Engineer: The target is a tetratricopeptide repeat protein from Desulfocurvibacter africanus.

Target sequence: MRKFTICMLTAALYAMSAMACAGMNSYEAAEEHRQAGRCDEAVQEYTQAMEHPGSDHELARSYYFRSLCNEELGRIRPAYADAYAALRVSCYLAATERTRRTRPLSYVIGPAYCQREGPTRLERLGAGLPEQEAMALREQAEKELPKRILDVPLPE

Starting antibody Fv: VH: EVQLVQSGAEVKKPGESLNISCKASGYTFTDYNIAWVRQLPGKGLEWMGIIFIDINHPRYSPSFQGQVTISADKSISTAYLQWRSLKASDSAVYYCARLSQSEFGFELWGRGTLVTVSS VL: QSVLTQPPSVSGAPGQRVTISCAGSSSNDLGKDPVYWYQQLPGTAPKLLIYGNDKRPSGVPDRFSGSKSGTSASLAITGLQAEDEADYYCQSVDFLSGQLGVFGTGTKVTVL

In silico complex, binder last:
């Protein structure tokens, strides 16, 4: 199979397709947009990256940074749902990465994020949400996560 | 050897820009994060911010947000602290430090960079 | 802009025990987050003495010990020696204020 992609451009797809045509995968494109402050484009590319994440670390980062971008755009409900999903993946990684003894856990996806920063961020983002709505957002996020991740309980 | 090597002392004037560096050696740069710590003359330690190297993501103390830029270049294992416009009150020693197995503890420190800003 | 509170100074004769308290800030009472301790000898960079409330890195003498009780942390130095004359800082995190490193005000230990 050839390794380059034939690109089709329309006015609406123009900016998104240009990123894909540069030889970047969706995650790399999202990271470039995020670092340039282009939050709306970053959200779109993180969403594509999550359909086939390259690793559970990439999945955790995608949720985390999509949450930050959605918050910057004033989209609190998606930011809350993504923050919850990032927490679930981070806690899964914290529980399972003990088998990778030669690599320290990164702050964003390590035990401290799972136990402290992630829950604190969720509390802040959810402060203005009715509890029933916050529960519904968490349930929606859970439907999109792999079952193996959901089998790891959140810390108390 | 595992170490952080900081750029040398700087003597600057108010309004000038500055970029000081922290070069890591002896370990995998992207496996750890680097923080910057200020020490004003005769004062204590102040956390300025951190760069999450693997994900290229800086976080700042509220007191330093907008005052400095923290960045890294993975290709040369180097973290940076930058000012666009120095003030006399920026005269201090600036340390870089690596987070380690304690996640929030600073196990490895550079020797510090003395920055003197005077007319 | 959170800081942790330490006494400005403590002193002791050689061989004595000294303790340094570390109290939380308005946005972090130290109850859930680990405390770290650093020694800064005159003219040098800080050095990690204690991590995770009470653990010593390799090479730190066992006369240095850390503890945390409720919302207060403490560093104890037993068998005080002349080379222990330094500044000591506690450190933790404050997730509510966004400070992923929060230092104490510092304590000067003087050996009499």
């Amino acid at each position: 199979m050839r390794k380059f992609t034939i690109c089709m451009l329309t006015a609406a797809l123009y900016a998104m397709s240009a990123m894909a045509c540069a030889g970047m995968n969706s995650y790399e494109a999202a990271e470039e947009h995020r670092q340039a402050g282009r939050c709306d484009e970053a959200v779109q590319e993180y969403t594509q990256a999550m359909e086939h994440p390259g690793s559970d670390h990439e999945l955790a980062r995608s949720y985390y940074f999509r949450s930050l971008c959605n918050e910057e755009l004033g989209r609190i409900r998606p930011a809350y749902a993504d923050a919850y999903a990032a927490l679930r993946v981070s806690c899964y990684l914290a529980a399972t990465e003990r088998t990778r003894r030669t690599r320290p856990l990164s702050y964003v996806i390590g035990p401290a994020y799972c136990q402290r920063e992630g829950p604190t961020r969720l509390e802040r983002l959810g402060a203005g949400l009715p509890e029933q709505e916050a529960m519904a957002l968490r349930e929606q996020a859970e439907k999109e996560l792999p079952k193996r991740i959901l089998d790891v309980p959140l810390p108390e | 050897e595992v170490q952080l090597v900081q750029s040398g002392a700087e003597v600057k004037k108010p309004g000038e820009s500055l970029n000081i560096s922290c070069k890591a050696s002896g370990y995998t740069f992207t496996d750890y994060n680097i923080a910057w710590v200020r020490q004003l003359p005769g004062k204590g330690l102040e956390w300025m911010g951190i760069i999450f190297i693997d994900i290229n993501h800086p976080r700042y103390s509220p007191s330093f947000q907008g005052q400095v830029t923290i960045s890294a270049d993975k290709s040369i294992s180097t973290a940076y602290l930058q000012w666009r416009s120095l003030k006399a009150s920026d005269s201090a020693v600036y340390y870089c430090a690596r987070l380690s197995q304690s996640e929030f503890g600073f196990e490895l420190w550079g020797r510090g960079t003395l920055v003197t800003v005077s007319s | 802009q959170s800081v942790l509170t330490q006494p400005p100074s403590v002193s002791g004769a050689p061989g004595q025990r000294v303790t340094i308290s570390c109290a939380g800030s308005s946005s972090n009472d130290l109850g859930k987050d680990p405390v770290y301790w650093y020694q800064q000898l005159p003219g040098t960079a800080p050095k990690l003495l204690i991590y995770g409330n009470d653990k010593r890195p390799s090479g730190v003498p066992d006369r240095f010990s850390g503890s945390k009780s409720g919302t207060s942390a403490s560093l104890a130095i037993t068998g005080l020696q002349a080379e222990d004359e330094a500044d000591y800082y506690c450190q933790s995190v404050d997730f509510l204020s966004g400070q992923l490193g929060v230092f104490g005000t510092g304590t000067k230990v003087t050996v009499l």

Analyst: Every structure and outcome here comes from computation, not measurement.

Engineer: Numbering each chain sequentially, with H: for heavy, L: for light and no prefix for the target, take H:D54E+L:D33L. H:D54 forms a salt bridge with R61, and L:D33 with R116. Is that bad news for binding?

Analyst: Yes, predicted binding falls, so the starting design remains the reference. No reliable pose emerges. Leucine cannot pair with arginine, and the longer glutamate may misplace its charge, but either change could be responsible.

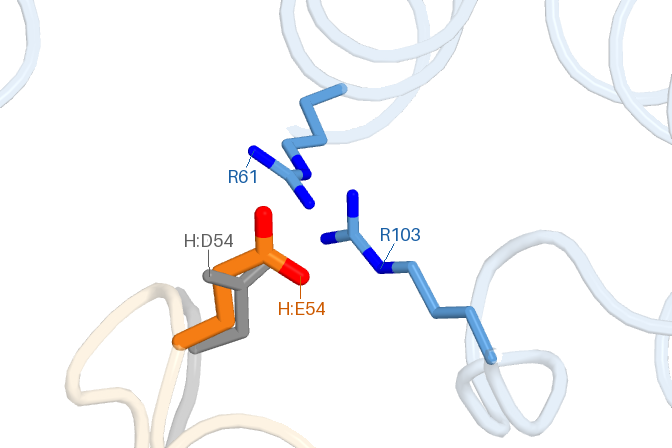
H:D54E laid onto the earlier pose near R61 and R103, with the old side chain gray, the new one orange and target residues blue. Each close-up shows one of several predicted models, with close polar atoms joined by dashes; only those that persist from model to model count as bonds in the text.

Engineer: H:D31 pairs with R103 and lies against P104, while L:K32 touches R116 despite their like charges. Would H:D31N+L:K32L help or hurt?

Analyst: It is predicted to hurt, and again the pose is uncertain. Losing the H:D31 charge may outweigh any relief from repulsion, or the lysine may itself be useful.

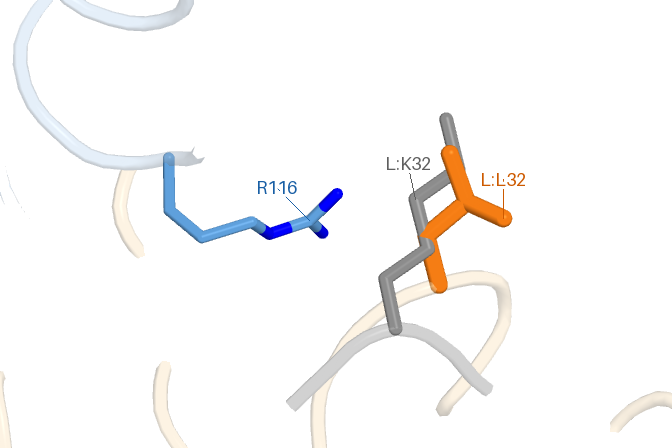
L:K32L beside target R116.

Engineer: H:F52, in CDR-H2, rests on Y107, and L:N28, in CDR-L1, has no stable contact. Would H:F52Y+L:N28I leave binding unaffected?

Analyst: No, predicted binding rises sharply, and this becomes the reference. The pose shifts: H:Y52 meets V108, H:H57 hydrogen-bonds to R34 and L:L96 reaches R124, while H:E103 loses A112 and H:F104 loses Y107. L:I28 makes no lasting contact. The tyrosine may favor a better seating, though its share is not isolated.

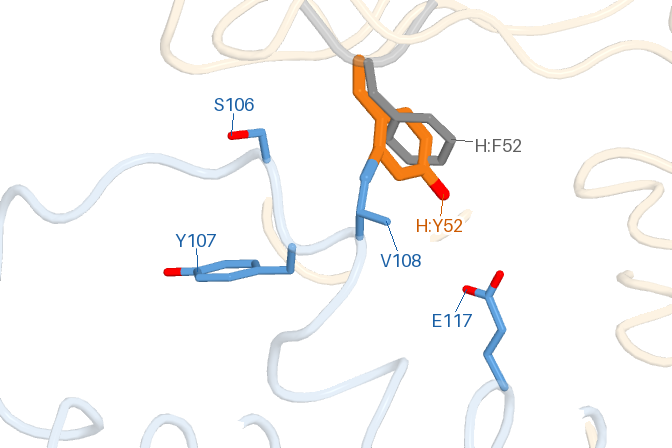
H:F52Y with target S106, Y107, V108 and E117.

Engineer: H:P58 has no regular target partner, and H:S100, in CDR-H3, only grazes L105. Would H:P58I+H:S100P count as affinity-maturing?

Analyst: Yes, predicted affinity improves, and both changes join the reference. Neither new residue holds a contact. The pose moves again, dropping the contact of H:D54 with S106 and the bond from H:H57 to R34. Contacts don't explain the gain; moving proline out of one loop and into another may alter their shapes.

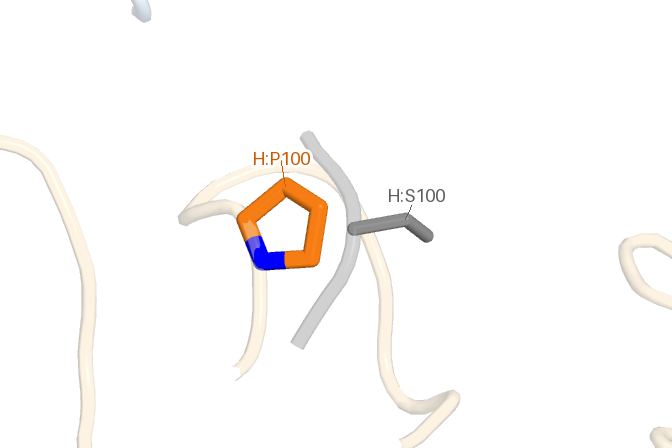
H:S100P, with no target residue close enough to draw.

Engineer: H:N33 makes no consistent contact. H:I55 sits against R61 and F65, and its backbone hydrogen-bonds to R34. Should H:N33L+H:I55P keep, gain or lose binding?

Analyst: It is expected to lose binding. H:P55 retains the packing but not the hydrogen bond, and H:L33 finds no partner. The H:N56 backbone picks up R34, while H:F104 leaves A112. Proline lacks a backbone NH and restricts the loop, which may suit this spot poorly.

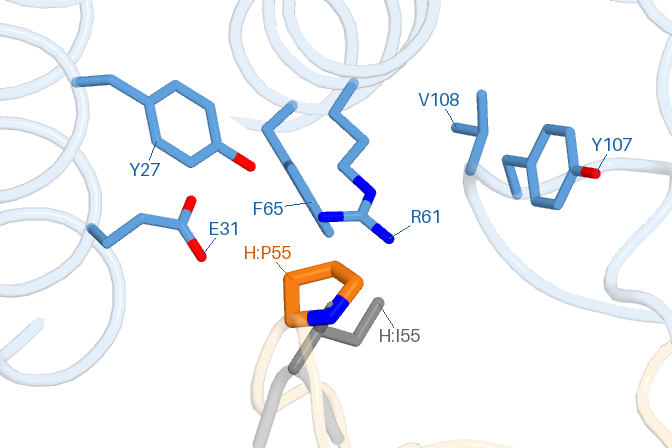
H:I55P among target Y27, E31, R61, F65, Y107 and V108.

Engineer: H:H57 hydrogen-bonds to Y64 and touches F65. L:F95, in CDR-L3, lies across R116, E117 and T120. What is the verdict on H:H57L+L:F95Y?

Analyst: Strongly unfavorable for predicted binding. In a shifted pose, H:L57 keeps F65 but cannot bond to Y64, which H:R59 takes up, and H:F104 loses A112. L:Y95 keeps the same neighbors. Histidine's polar ring may matter, or the added hydroxyl may fit badly.

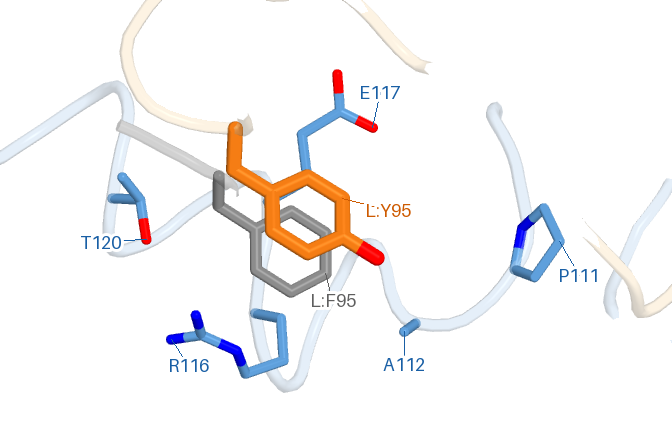
L:F95Y with target P111, A112, R116, E117 and T120.

Engineer: L:D33 pairs with R116, and L:F95 covers R116, E117 and T120. Is L:D33L+L:F95I bad news?

Analyst: Yes, modelled binding drops steeply. The antibody adopts a different pose, with L:I95 against A136 and L137 and L:L33 just brushing Q140. Removing both the charge and the flat ring around R116 probably costs the light chain its anchor.

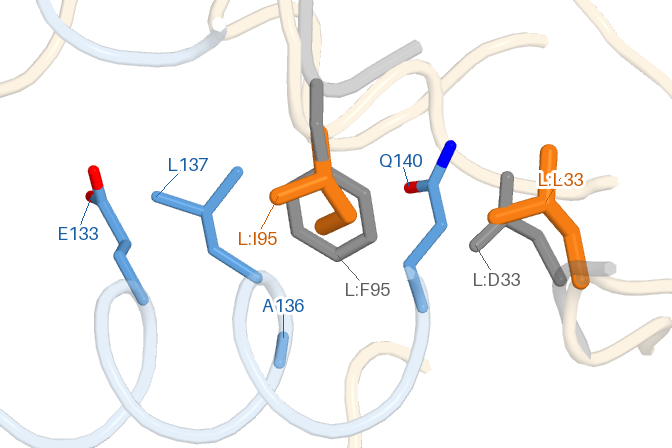
L:F95I+L:D33L, with the old binder laid onto the new pose, near target E133, A136, L137 and Q140.

Engineer: H:G105, in CDR-H3, has no steady partner, and L:L96 leans on T120. Would H:G105A+L:L96S help or hurt?

Analyst: It is predicted to help, and becomes the reference. L:S96 only skims T120, and H:A105 still has no partner. H:Y52 gains G110 as H:F104 loses A112. Alanine may steady the loop, or the small serine may ease the fit; the contacts cannot settle which.

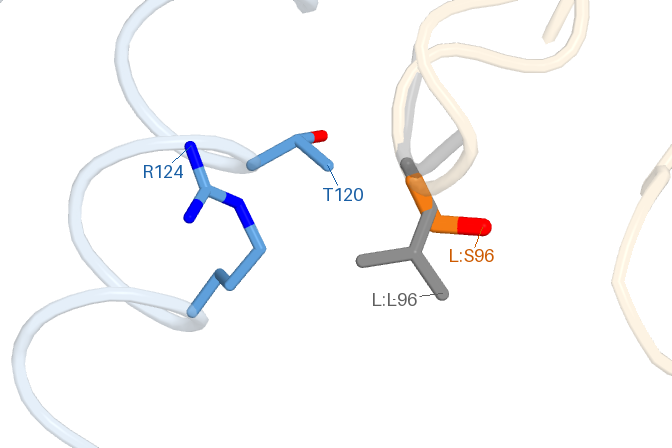
L:L96S near target T120 and R124.

Engineer: H:N56 touches and hydrogen-bonds to Q35, and H:R59 forms a salt bridge with E117. Would H:N56T+H:R59T leave binding unaffected?

Analyst: No, predicted binding falls a long way. H:T56 touches Q35 without the bond, and H:T59 loses steady contact. H:Y52 also lets go of G110, and H:Q101 of Y107. Threonine likely lacks the reach for either polar role, and has no charge to offer E117.

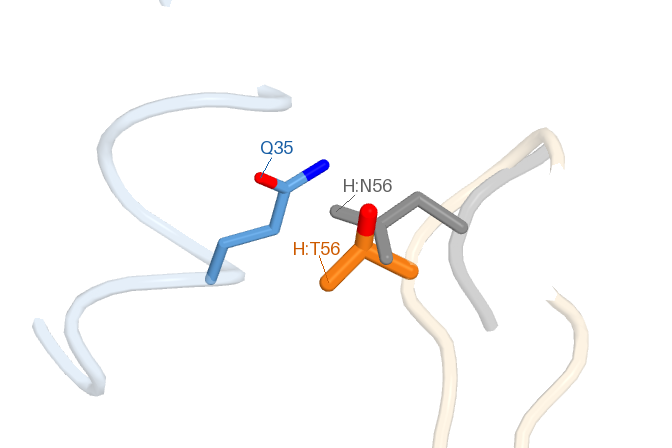
H:N56T beside target Q35.

Engineer: H:F104 rests on P111, and L:S96 is barely in reach of T120. Is H:F104M+L:S96Y affinity-maturing?

Analyst: No, it erodes predicted affinity. L:Y96 lies against T120 and R124, but H:M104 has no stable contact and H:Q101 loses Y107. Aromatic rings stack well on proline, so methionine may be a poor substitute. The bulk at L:96 could also interfere.

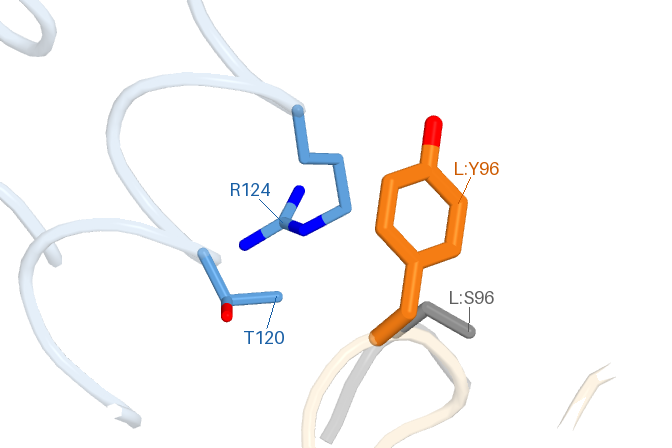
L:S96Y with target T120 and R124.

Engineer: L:K32 sits against the like-charged R116, and L:F95 spans R116, E117 and T120. Should L:K32D+L:F95Y keep, gain or lose binding?

Analyst: It is expected to lose a great deal. L:D32 hardly reaches R116, so reversing the charge yields no salt bridge. L:Y95 keeps its neighbors, but H:Y52 loses G110 and H:Q101 loses Y107. Both designs containing L:F95Y fare much worse, which casts suspicion on the hydroxyl without isolating it.

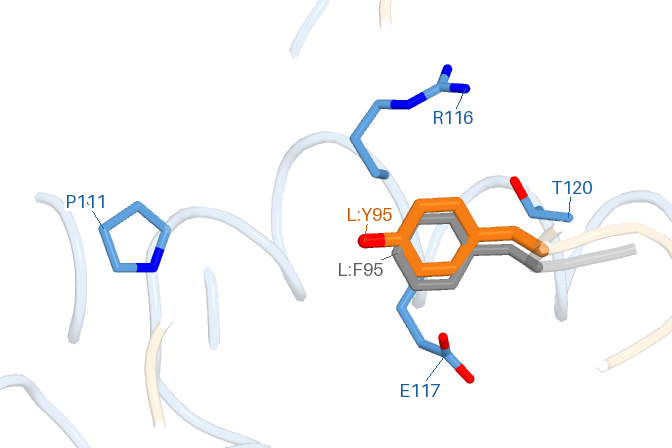
L:F95Y with target P111, R116, E117 and T120.

Engineer: H:T30, in CDR-H1, has no lasting contact, and L:D33 makes its salt bridge with R116. Your verdict on H:T30S+L:D33N?

Analyst: Very unfavorable, with predicted binding far lower. H:S30 remains without a partner, L:N33 only grazes R116, and L:K32 loses that arginine too. Asparagine has nearly aspartate's shape, so the missing charge is the likeliest cause, consistent with both L:D33L designs.

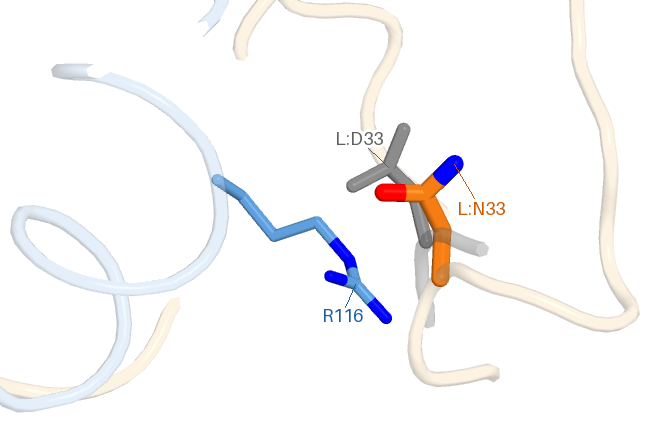
L:D33N beside target R116.

Engineer: H:Y52 lies on I109 and G110, and H:F104 on P111. Is H:Y52F+H:F104Y bad news?

Analyst: Yes, computed binding declines. H:F52 barely meets I109 and G110, while H:Y104 stays on P111. The hydroxyl at H:52 may help seat the ring on this loop, matching the earlier gain with tyrosine, though a cost from H:Y104 cannot be excluded.

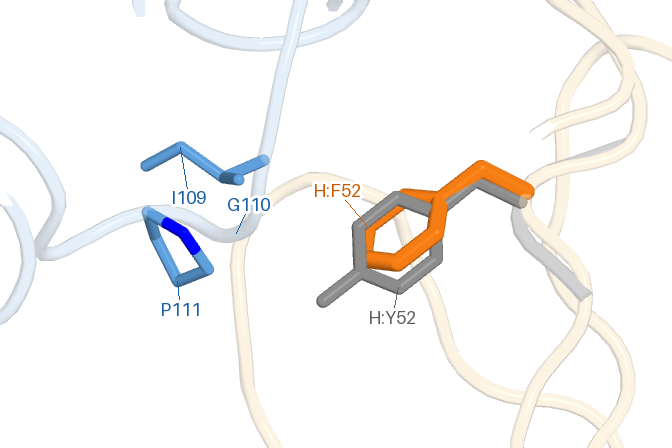
H:Y52F with target I109, G110 and P111.

Engineer: H:N56 hydrogen-bonds to Q35, and H:H57 bonds to Y64 while touching both Y64 and F65. Would H:N56S+H:H57F help or hurt?

Analyst: It is predicted to hurt. H:S56 still touches Q35, and H:F57 extends its packing to L68, but both hydrogen bonds vanish. H:Y52 trades I109 and G110 for Y107, H:Q101 loses Y107, and H:F104 regains A112. Extra nonpolar contact apparently does not replace those bonds.

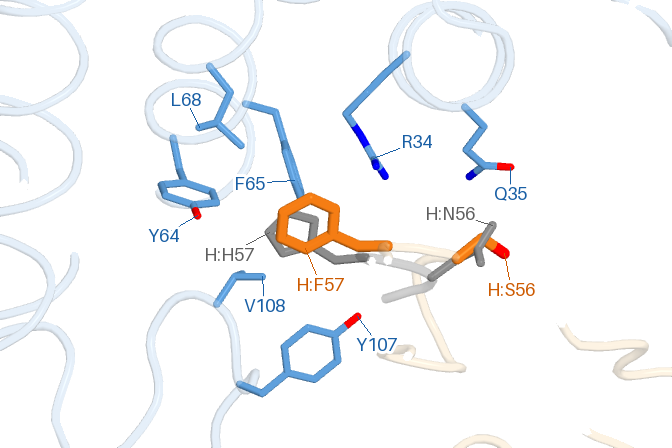
H:N56S+H:H57F among target R34, Q35, Y64, F65, L68, Y107 and V108.

Engineer: Which design is best overall?

Analyst: The one carrying H:F52Y+H:P58I+H:S100P+H:G105A+L:N28I+L:L96S. Its predicted binding is far better than that of the starting design, and its interface is modelled with confidence.

Final sequence: VH: EVQLVQSGAEVKKPGESLNISCKASGYTFTDYNIAWVRQLPGKGLEWMGIIYIDINHIRYSPSFQGQVTISADKSISTAYLQWRSLKASDSAVYYCARLPQSEFAFELWGRGTLVTVSS VL: QSVLTQPPSVSGAPGQRVTISCAGSSSIDLGKDPVYWYQQLPGTAPKLLIYGNDKRPSGVPDRFSGSKSGTSASLAITGLQAEDEADYYCQSVDFSSGQLGVFGTGTKVTVL

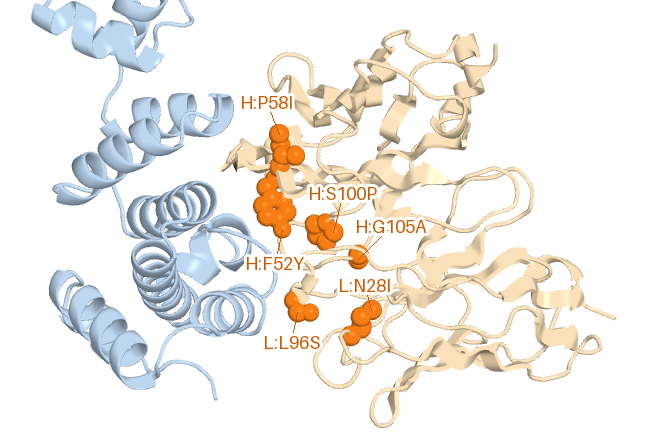
The whole final complex, with the target pale blue, the binder pale orange and side chains that differ from the start as orange spheres.

Engineer: What does this target want from a binder?

Analyst: Around R116, the predictions favor a negative charge at L:33 and phenylalanine at L:95, which also covers E117 and T120. E117 pairs with the long, positive H:R59. L:K32 is worth keeping despite its charge, since neither replacement appears in a better design.

On the helices bearing Q35, R61, Y64 and F65, they favor the hydrogen-bonding H:N56 and H:H57, with H:I55 supplying nonpolar packing. Along Y107 to P111, they favor tyrosine at H:52 and phenylalanine at H:104, with H:Q101 against Y107. A small residue suits L:96, and the gains also include loop changes with no steady target contact.

They argue against neutralizing L:D33, replacing L:F95, putting proline at H:55, and trading polar bonds for shorter or greasier side chains. Because the changes come in pairs, each single-position preference remains an inference.